# Nanobody mutations against a Micrococcus endonuclease domain-containing protein

The target was an endonuclease domain-containing protein from Micrococcus, possibly a single domain of it.

Target sequence: MRTARAVLERMRVGADSPYETFLRLALVDAGLPEPHLQARPRAEEWDCPEVDLYVAEADVALQYDGESHLTPERQAADARRDAWLLARGCPTLRVNRLDHREGYRRVIGLVRDRLEQTDGPGGP

Starting nanobody: EVQLVESGGGLVEAGGSLRLSCVASGLTSRNYTMAWFRQVPGQEREFVSHITWRNGYTYYADSVKGRFTISRDNAKNAMYLQMNELKPDDTAVYYCAAARPLRGGETRPSSYDFWGQGTQVTVSS

Here is the predicted structure of the unmutated complex.
């Protein structure tokens, strides 16, 4: 009861899947900034794509990459979105089922590293 | 040491506008997310809006979306909140806050390390 209720009480409106909720909670529980869901990282631009999660303080998009999207059209759309954001300094980190099995340690580490790079000592 | 000073509060009629300012000192080249919160006596501070340092990403509470606009002037180390179409329910003390990049939960007050003293906004009907 506590685990299911705790997840429900921490869910946000707009989450598309339980895995996105687990990823969001993993980031928050690790002390990282709460990501925005279904976000447009450059909302002032009319053609900005929507991403699953966006960690604004790190300016990084997170996309959960399911196993079975084999169509060339879907792959091309993903590539266009990622390139559009990267051209504006917003890389996309693809998150998979292995990350889920490992408690998202890789994702947490990469987001934390990006945050600390901007707050590091002795920059030029 | 970081200090945040709010200004621009006051009394305004419903439907009117105000622009709040927050000037930060001690925020040299540091990468802080800045935010507005508001508080009605006897209630917890409520998130209003934030703007990130890296790319100026803005985010708004549903209650103010479309009416309030947050902006930032890096040259002046200042943040602004343009409040349009004000309602009596917007009456509160408005606080400027700043958070280091590693703080979690940017909409929660506990995620912000530095706070101003607040400026009163009163909206009459």
């Amino acid at each position: 009861m506590r685990t299911a209720r705790a997840v429900l009480e921490r869910m946000r409106v707009g989450a598309d899947s339980p895995y996105e909720t687990f990823l969001r909670l993993a980031l928050v529980d690790a002390g990282l900034p709460e990501p925005h869901l279904q976000a447009r990282p450059r909302a002032e631009e009319w053609d900005c794509p929507e991403v699953d999660l966006y960690v604004a303080e790190a300016d990084v998009a997170l996309q959960y990459d399911g196993e079975s999207h084999l169509t060339p059209e879907r792959q091309a759309a993903d590539a266009r979105r990622d390139a559009w954001l990267l051209a504006r300094g917003c890389p996309t980190l693809r998150v998979n089922r292995l990350d889920h099995r490992e408690g998202y340690r890789r994702v947490i580490g990469l987001v934390r590293d990006r945050l600390e790079q901007t707050d590091g000592p002795g920059g030029p | 040491e970081v200090q945040l000073v709010e200004s621009g509060g006051g009394l305004v009629e419903a439907g009117g506008s105000l622009r709040l300012s927050c000037v930060a000192s001690g925020l040299t080249s540091r990468n802080y997310t800045m935010a507005w919160f508001r508080q009605v006596p006897g209630q917890e501070r409520e998130f209003v809006s934030h703007i990130t340092w890296r790319n100026g990403y803005t985010y708004y509470a549903d209650s103010v979306k479309g009416r309030f606009t947050i902006s930032r002037d890096n040259a002046k180390n200042a943040m602004y909140l343009q409040m349009n179409e004000l309602k009596p329910d917007d009456t509160a003390v408005y606080y400027c806050a700043a958070a280091r990049p590693l703080r979690g939960g940017e909409t929660r007050p506990s995620s912000y390390d530095f706070w101003g003293q607040g400026t009163q906004v009163t909206v009459s009907s």

The target's site spanned helices (R24, L25, V28, A56 to A58, L115), strands (Y54, D59) and loops (G31 to E34, H36, A39 to P41, D119 to P121).

All structures and binding changes were computed, not measured. Numbering ran sequentially along each chain, following no antibody scheme. Each variant was made from and compared with the baseline, the best design so far. Initially this was the starting nanobody, which could not be placed reliably on the target.

## 1. Positions 53, 54 and 104

Predicted affinity fell with W to L at position 53 and R to Y at position 54 in CDR2, plus G to K at position 104 in CDR3. Neither design had a dependable pose to explain why.

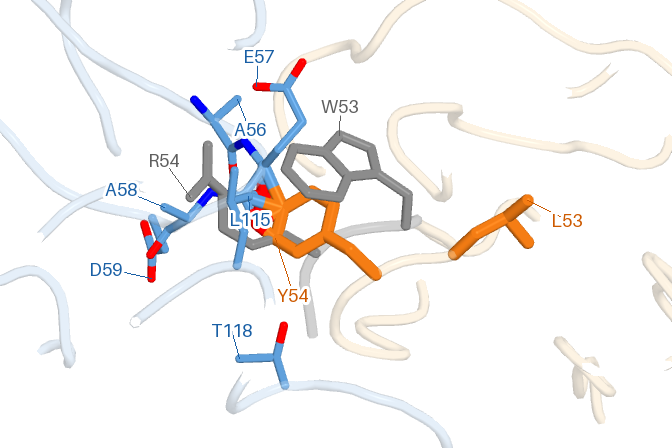
W53L and R54Y overlaid near target A56 to D59, with old side chains gray, new ones orange and target residues blue. Each close-up shows one of several predicted models, with close polar atoms joined by dashes; the text goes by what most predictions agree on, which may be fewer bonds.

## 2. Position 55

N to K at position 55 in CDR2 had a negative predicted effect. A short amide became a long cation, but its partners were uncertain.

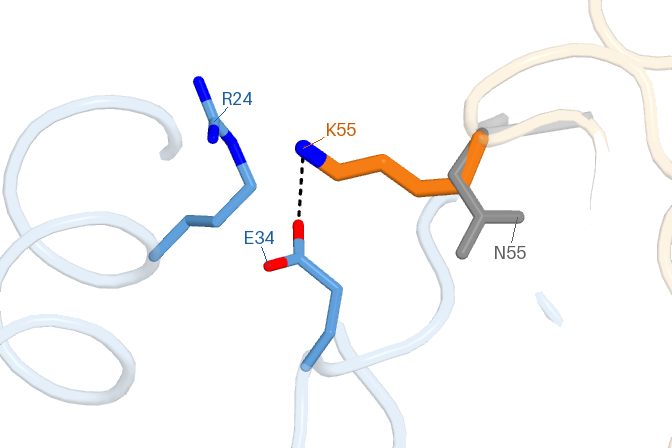
N55K overlaid near target R24 and E34.

## 3. Position 59

With Y to F at position 59 in CDR2, predicted affinity fell. Only a hydroxyl was removed, and its role was unresolved.

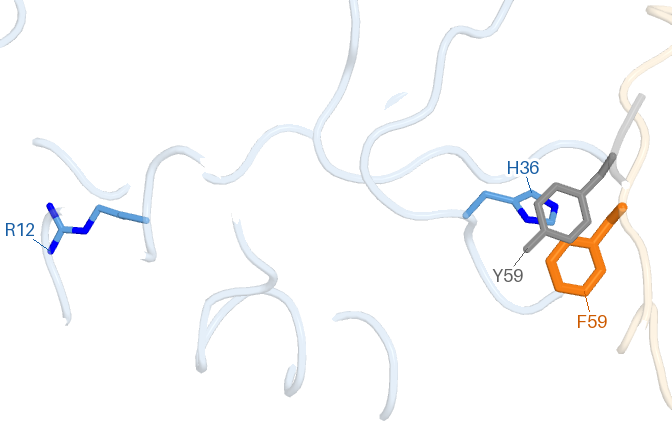
Y59F with target R12 and H36.

## 4. Positions 31, 55 and 105

The predicted effect was negative for N to H at position 31 (CDR1), N to Q at position 55 (CDR2) and G to N at position 105 (CDR3). These larger polar residues left the placement unsettled.

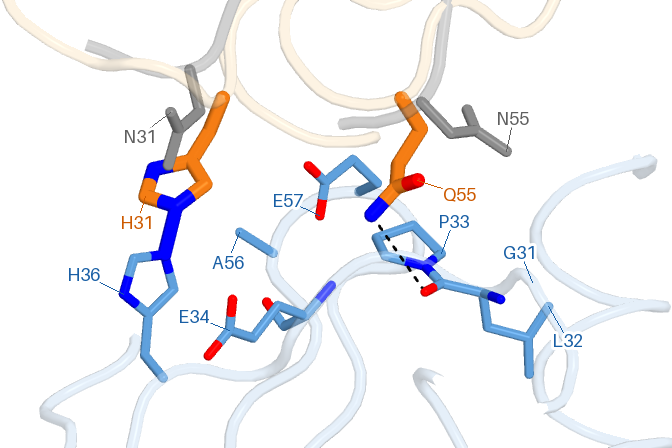
N55Q and N31H overlaid near target G31 to E34 and E57.

## 5. Positions 55, 57 and 102

This variant combined N to R at position 55 and Y to W at position 57 in CDR2 with L to Y at position 102 in CDR3, and predicted affinity fell. No reliable interface accompanied the added bulk.

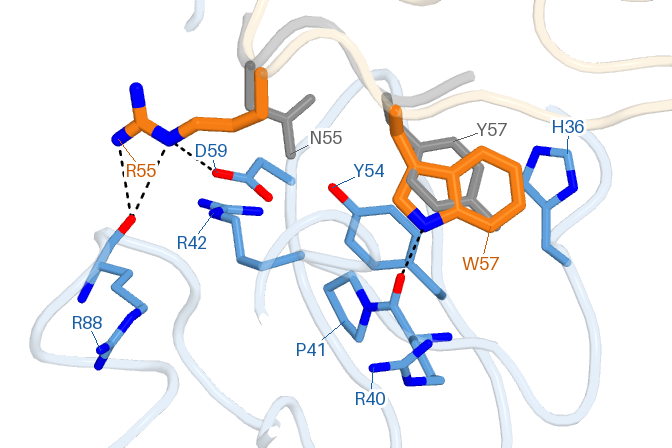
Y57W and N55R with target H36, P41, Y54 and D59.

## 6. Positions 57, 102 and 105

Y to K at position 57, L to R at position 102 and G to S at position 105 had a negative predicted effect. CDR2 and CDR3 traded hydrophobic surface for positive charge, with no trustworthy contacts to interpret.

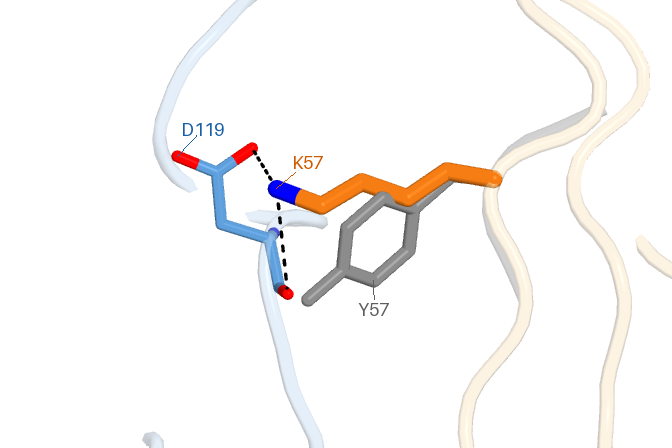
Y57K overlaid near target D119.

## 7. Position 33

Predicted affinity fell after T to F at position 33 in CDR1. Where the bulky ring sat against the target was uncertain.

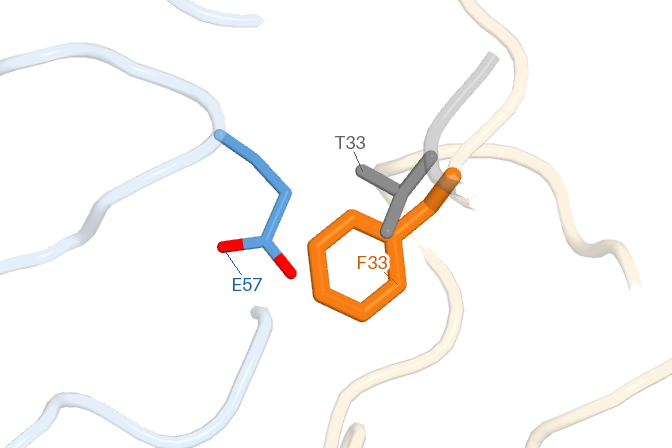
T33F with target E57.

## 8. Positions 33, 105 and 106

T to I at position 33, G to D at position 105 and E to R at position 106 left predicted affinity essentially unchanged. Rearranging CDR3's charges did not settle the pose, and the starting nanobody remained the baseline.

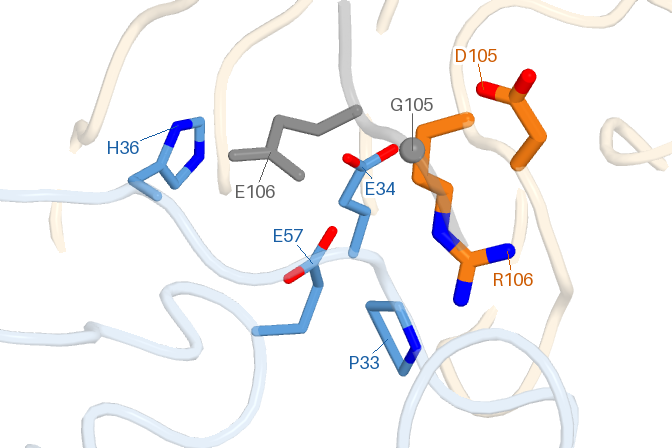
E106R and G105D with target P33, E34, H36 and E57.

## 9. Position 106

With E to Q at position 106 in CDR3, predicted affinity rose. A credible pose emerged, with Q106 resting against target P33 and E34. Glutamine is similar in size to glutamate but uncharged, so it plausibly relieved repulsion from target E34. This variant became the baseline.

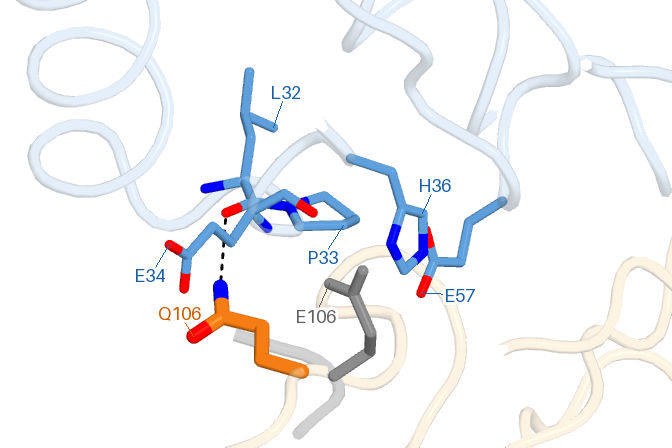
E106Q with target P33, E34, H36 and E57.

## 10. Positions 55, 104 and 106

Predicted affinity fell sharply with N to W at position 55, G to N at position 104 and Q to N at position 106. N55 had hydrogen-bonded to target Y54 and D59, G104 had grazed target P33, and Q106 had lain against target P33 and E34. The pose became unreliable, perhaps because tryptophan fitted the polar spot poorly or N106 lacked reach.

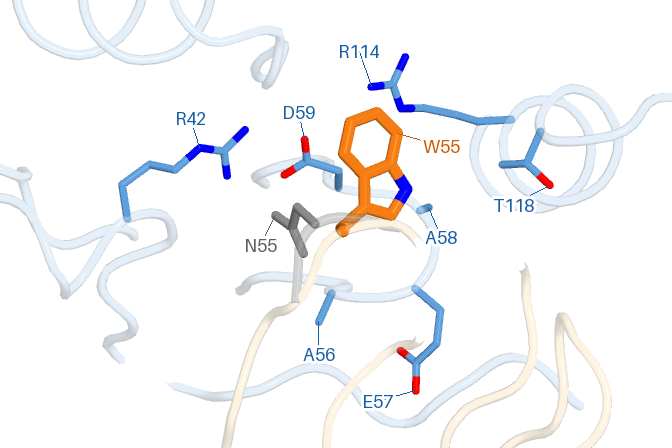
N55W overlaid on the baseline pose near target A56 to D59.

## 11. Positions 33, 52 and 105

T to H at position 33, T to N at position 52 and G to R at position 105 had a strongly negative predicted effect. T52 in CDR2 had sat against target A56 and E57, while T33 and G105 had only brushed target E57 and P33, respectively. No convincing pose remained; losing the methyl group of T52 may have contributed.

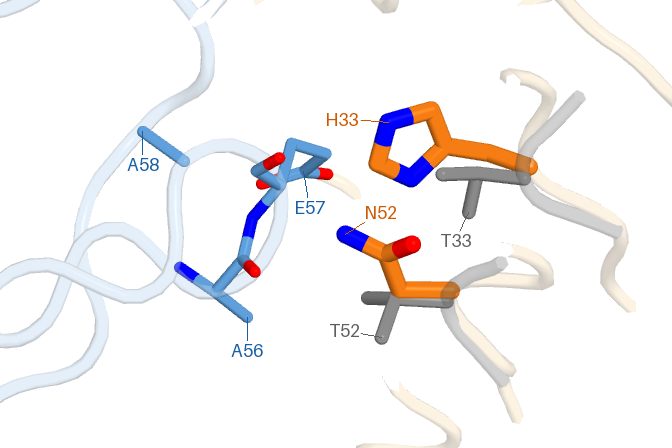
T52N and T33H overlaid on the baseline pose near target A56 to A58.

## 12. Positions 30, 33 and 52

Predicted affinity rose with R to F at position 30, T to S at position 33 and T to V at position 52. In CDR1, position 30 made no lasting contact before or after, while S33 turned a marginal contact with target E57 into a hydrogen bond. V52 kept the packing against target A56 and E57, with a methyl replacing a hydroxyl.

The new bond or the more hydrophobic packing may have helped, although binder Q106 lost its contact with target P33. All three mutations entered the baseline.

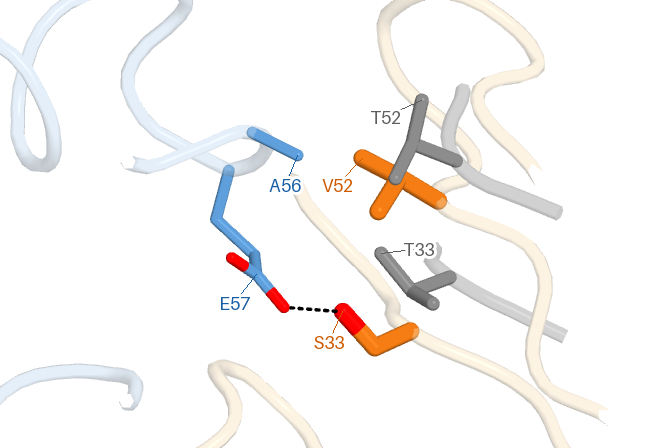
T52V and T33S with target A56 and E57.

## 13. Positions 29, 103 and 104

After S to D at position 29, R to N at position 103 and G to R at position 104, predicted affinity fell steeply. S29 in CDR1 had lacked a stable partner, and R103 had skimmed target G31 and L32. G104, however, had formed backbone-to-backbone hydrogen bonds with target L32 and E34. A side chain there may have disturbed this close approach, and the pose became uncertain.

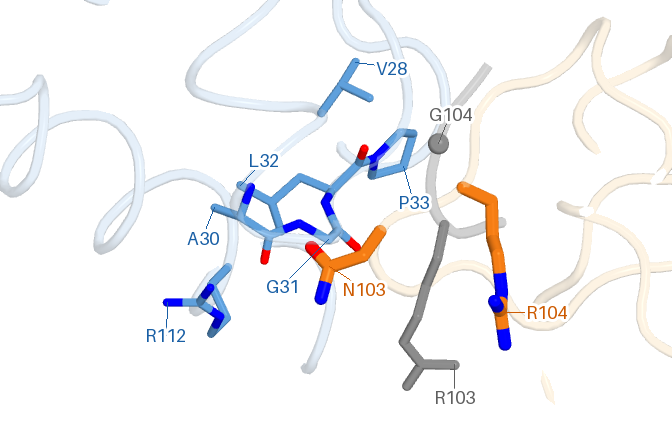
G104R and R103N overlaid on the baseline pose near target V28 and G31 to P33.

## 14. Positions 29, 31 and 57

The predicted effect of S to K at position 29, N to F at position 31 and Y to Q at position 57 was strongly negative. N31 had hydrogen-bonded to the backbone of target L115, and Y57 had nestled against target H36, P41, Y54 and A56. Phenylalanine's side chain cannot make that bond and glutamine lacks a broad ring, so either could explain the loss of a dependable pose.

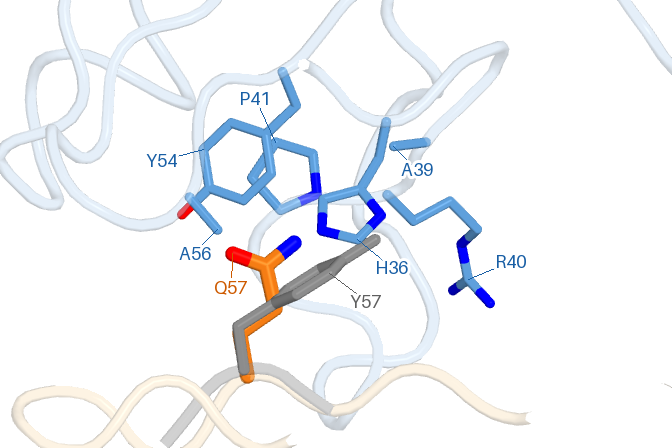
Y57Q overlaid on the baseline pose near target H36, P41, Y54 and A56.

## 15. Positions 30, 31 and 104

F to L at position 30, N to Q at position 31 and G to D at position 104 brought a large fall in predicted affinity. F30 had held no consistent contact, but N31 had bonded to the target's backbone at L115, and G104 at target L32 and E34. The variant could not be placed reliably, possibly because Q31 was too long or D104 was repelled by target E34.

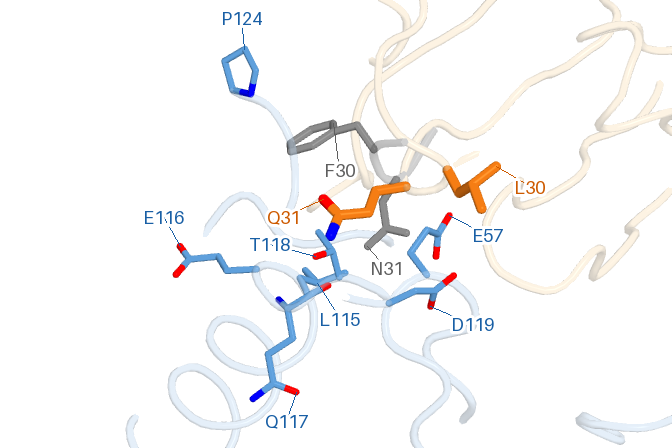
N31Q and F30L overlaid on the baseline pose near target L115 to D119.

## 16. Positions 33, 50 and 105

Predicted affinity rose sharply with S to T at position 33, H to N at position 50 and G to W at position 105. Where G105 had hardly reached target E34, W105 lay against target L25, V28 and E34. The restored T33 gave up the hydrogen bond to target E57, and N50 in CDR2 lost histidine's faint contact with that residue. Elsewhere, binder L102 gained packing against target P33, and binder Q106 gained hydrogen bonds to target E34 and E57.

Covering hydrophobic helix residues with an indole ring was a plausible cause, though no variant isolated it. This became the baseline.

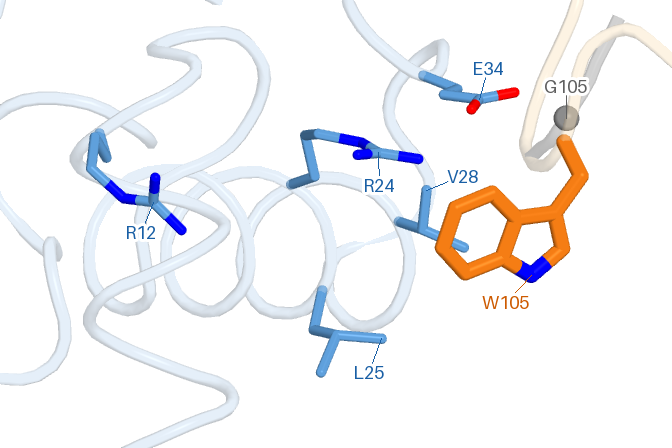
G105W with target R24, L25, V28 and E34.

## 17. Positions 54, 55 and 104

Together, R to K at position 54, N to Y at position 55 and G to L at position 104 had a strongly negative predicted effect. R54 had only skirted target A56 to D59 and D119. N55 had hydrogen-bonded to target Y54 and the backbone of target A56, and G104 had paired with the target's backbone. Bulk at either snug position may have cost the variant a well-defined pose.

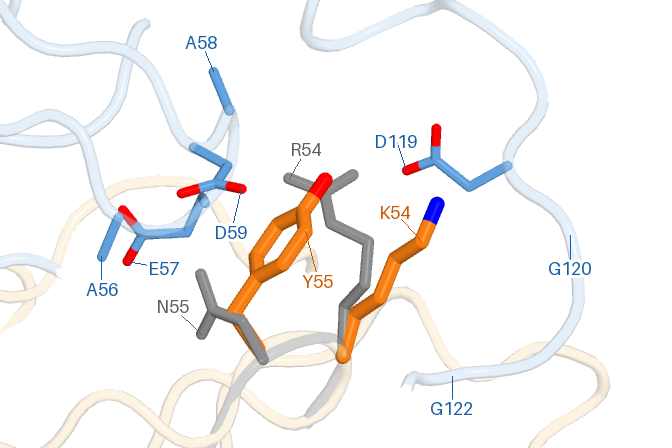
N55Y and R54K overlaid on the baseline pose near target A56 to D59 and D119.

## 18. Position 104

With G to Q at position 104 alone, predicted affinity fell steeply. Q104 kept glycine's backbone pairing with target E34 but not with target L32. Instead, its side chain bonded to the backbone of target V28 and L32, and it leaned on target G31.

Binder R54 gained a hydrogen bond to the backbone of target R114, and binder N55 gained bonding and packing with target D59. However, binder L102 lost its packing against target P33 and E57, and W105 lost target L25. Accommodating a side chain probably shifted CDR3, costing more than the new bonds repaid.

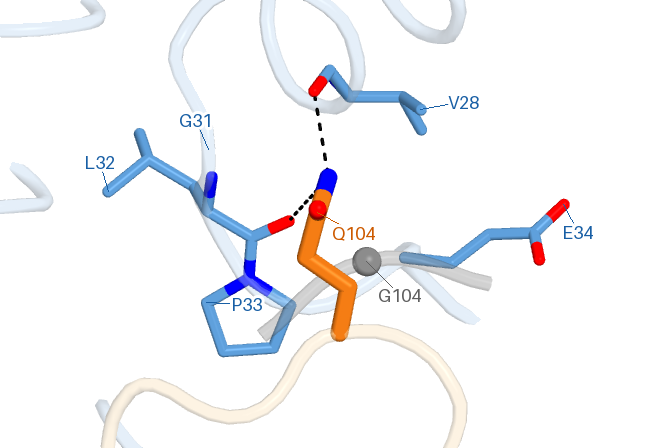
G104Q with target V28 and G31 to E34.

## The final design and what the predictions favored

Variant 16 was the best overall, with predicted affinity far above the start. It carried R to F at position 30, H to N at position 50, T to V at position 52, G to W at position 105 and E to Q at position 106.

Final nanobody: EVQLVESGGGLVEAGGSLRLSCVASGLTSFNYTMAWFRQVPGQEREFVSNIVWRNGYTYYADSVKGRFTISRDNAKNAMYLQMNELKPDDTAVYYCAAARPLRGWQTRPSSYDFWGQGTQVTVSS

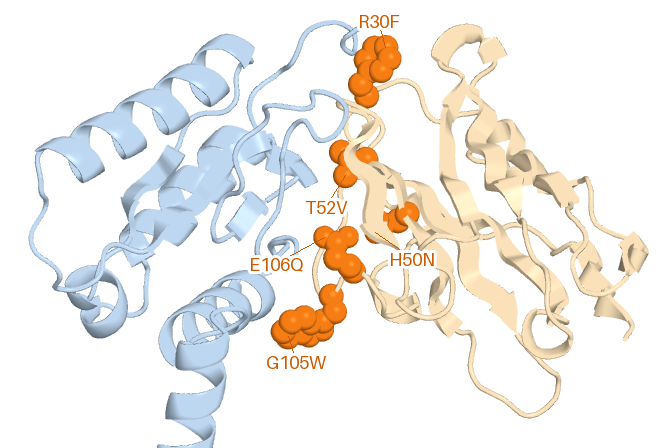
The final complex, with the target pale blue, the binder pale orange and side chains differing from the start as orange spheres.

The predictions favored a CDR3 lying close along the target's G31 to E34 loop. That meant glycine at 104 for backbone pairing, a neutral glutamine at 106 beside the target's acidic E34 and E57, a large aromatic at 105 over target L25 and V28, and leucine at 102 against target P33.

In CDR2, the favored design had a small hydrophobic residue at 52 against target A56, a compact amide at 55 bonding to target Y54, and tyrosines at 57 and 59 against target H36. In CDR1, F30 met target P121, though its own contribution was untested.

The predictions argued most clearly against adding a side chain at 104. Every variant replacing N55 or Y57 also fared worse, although Y57 was never changed alone.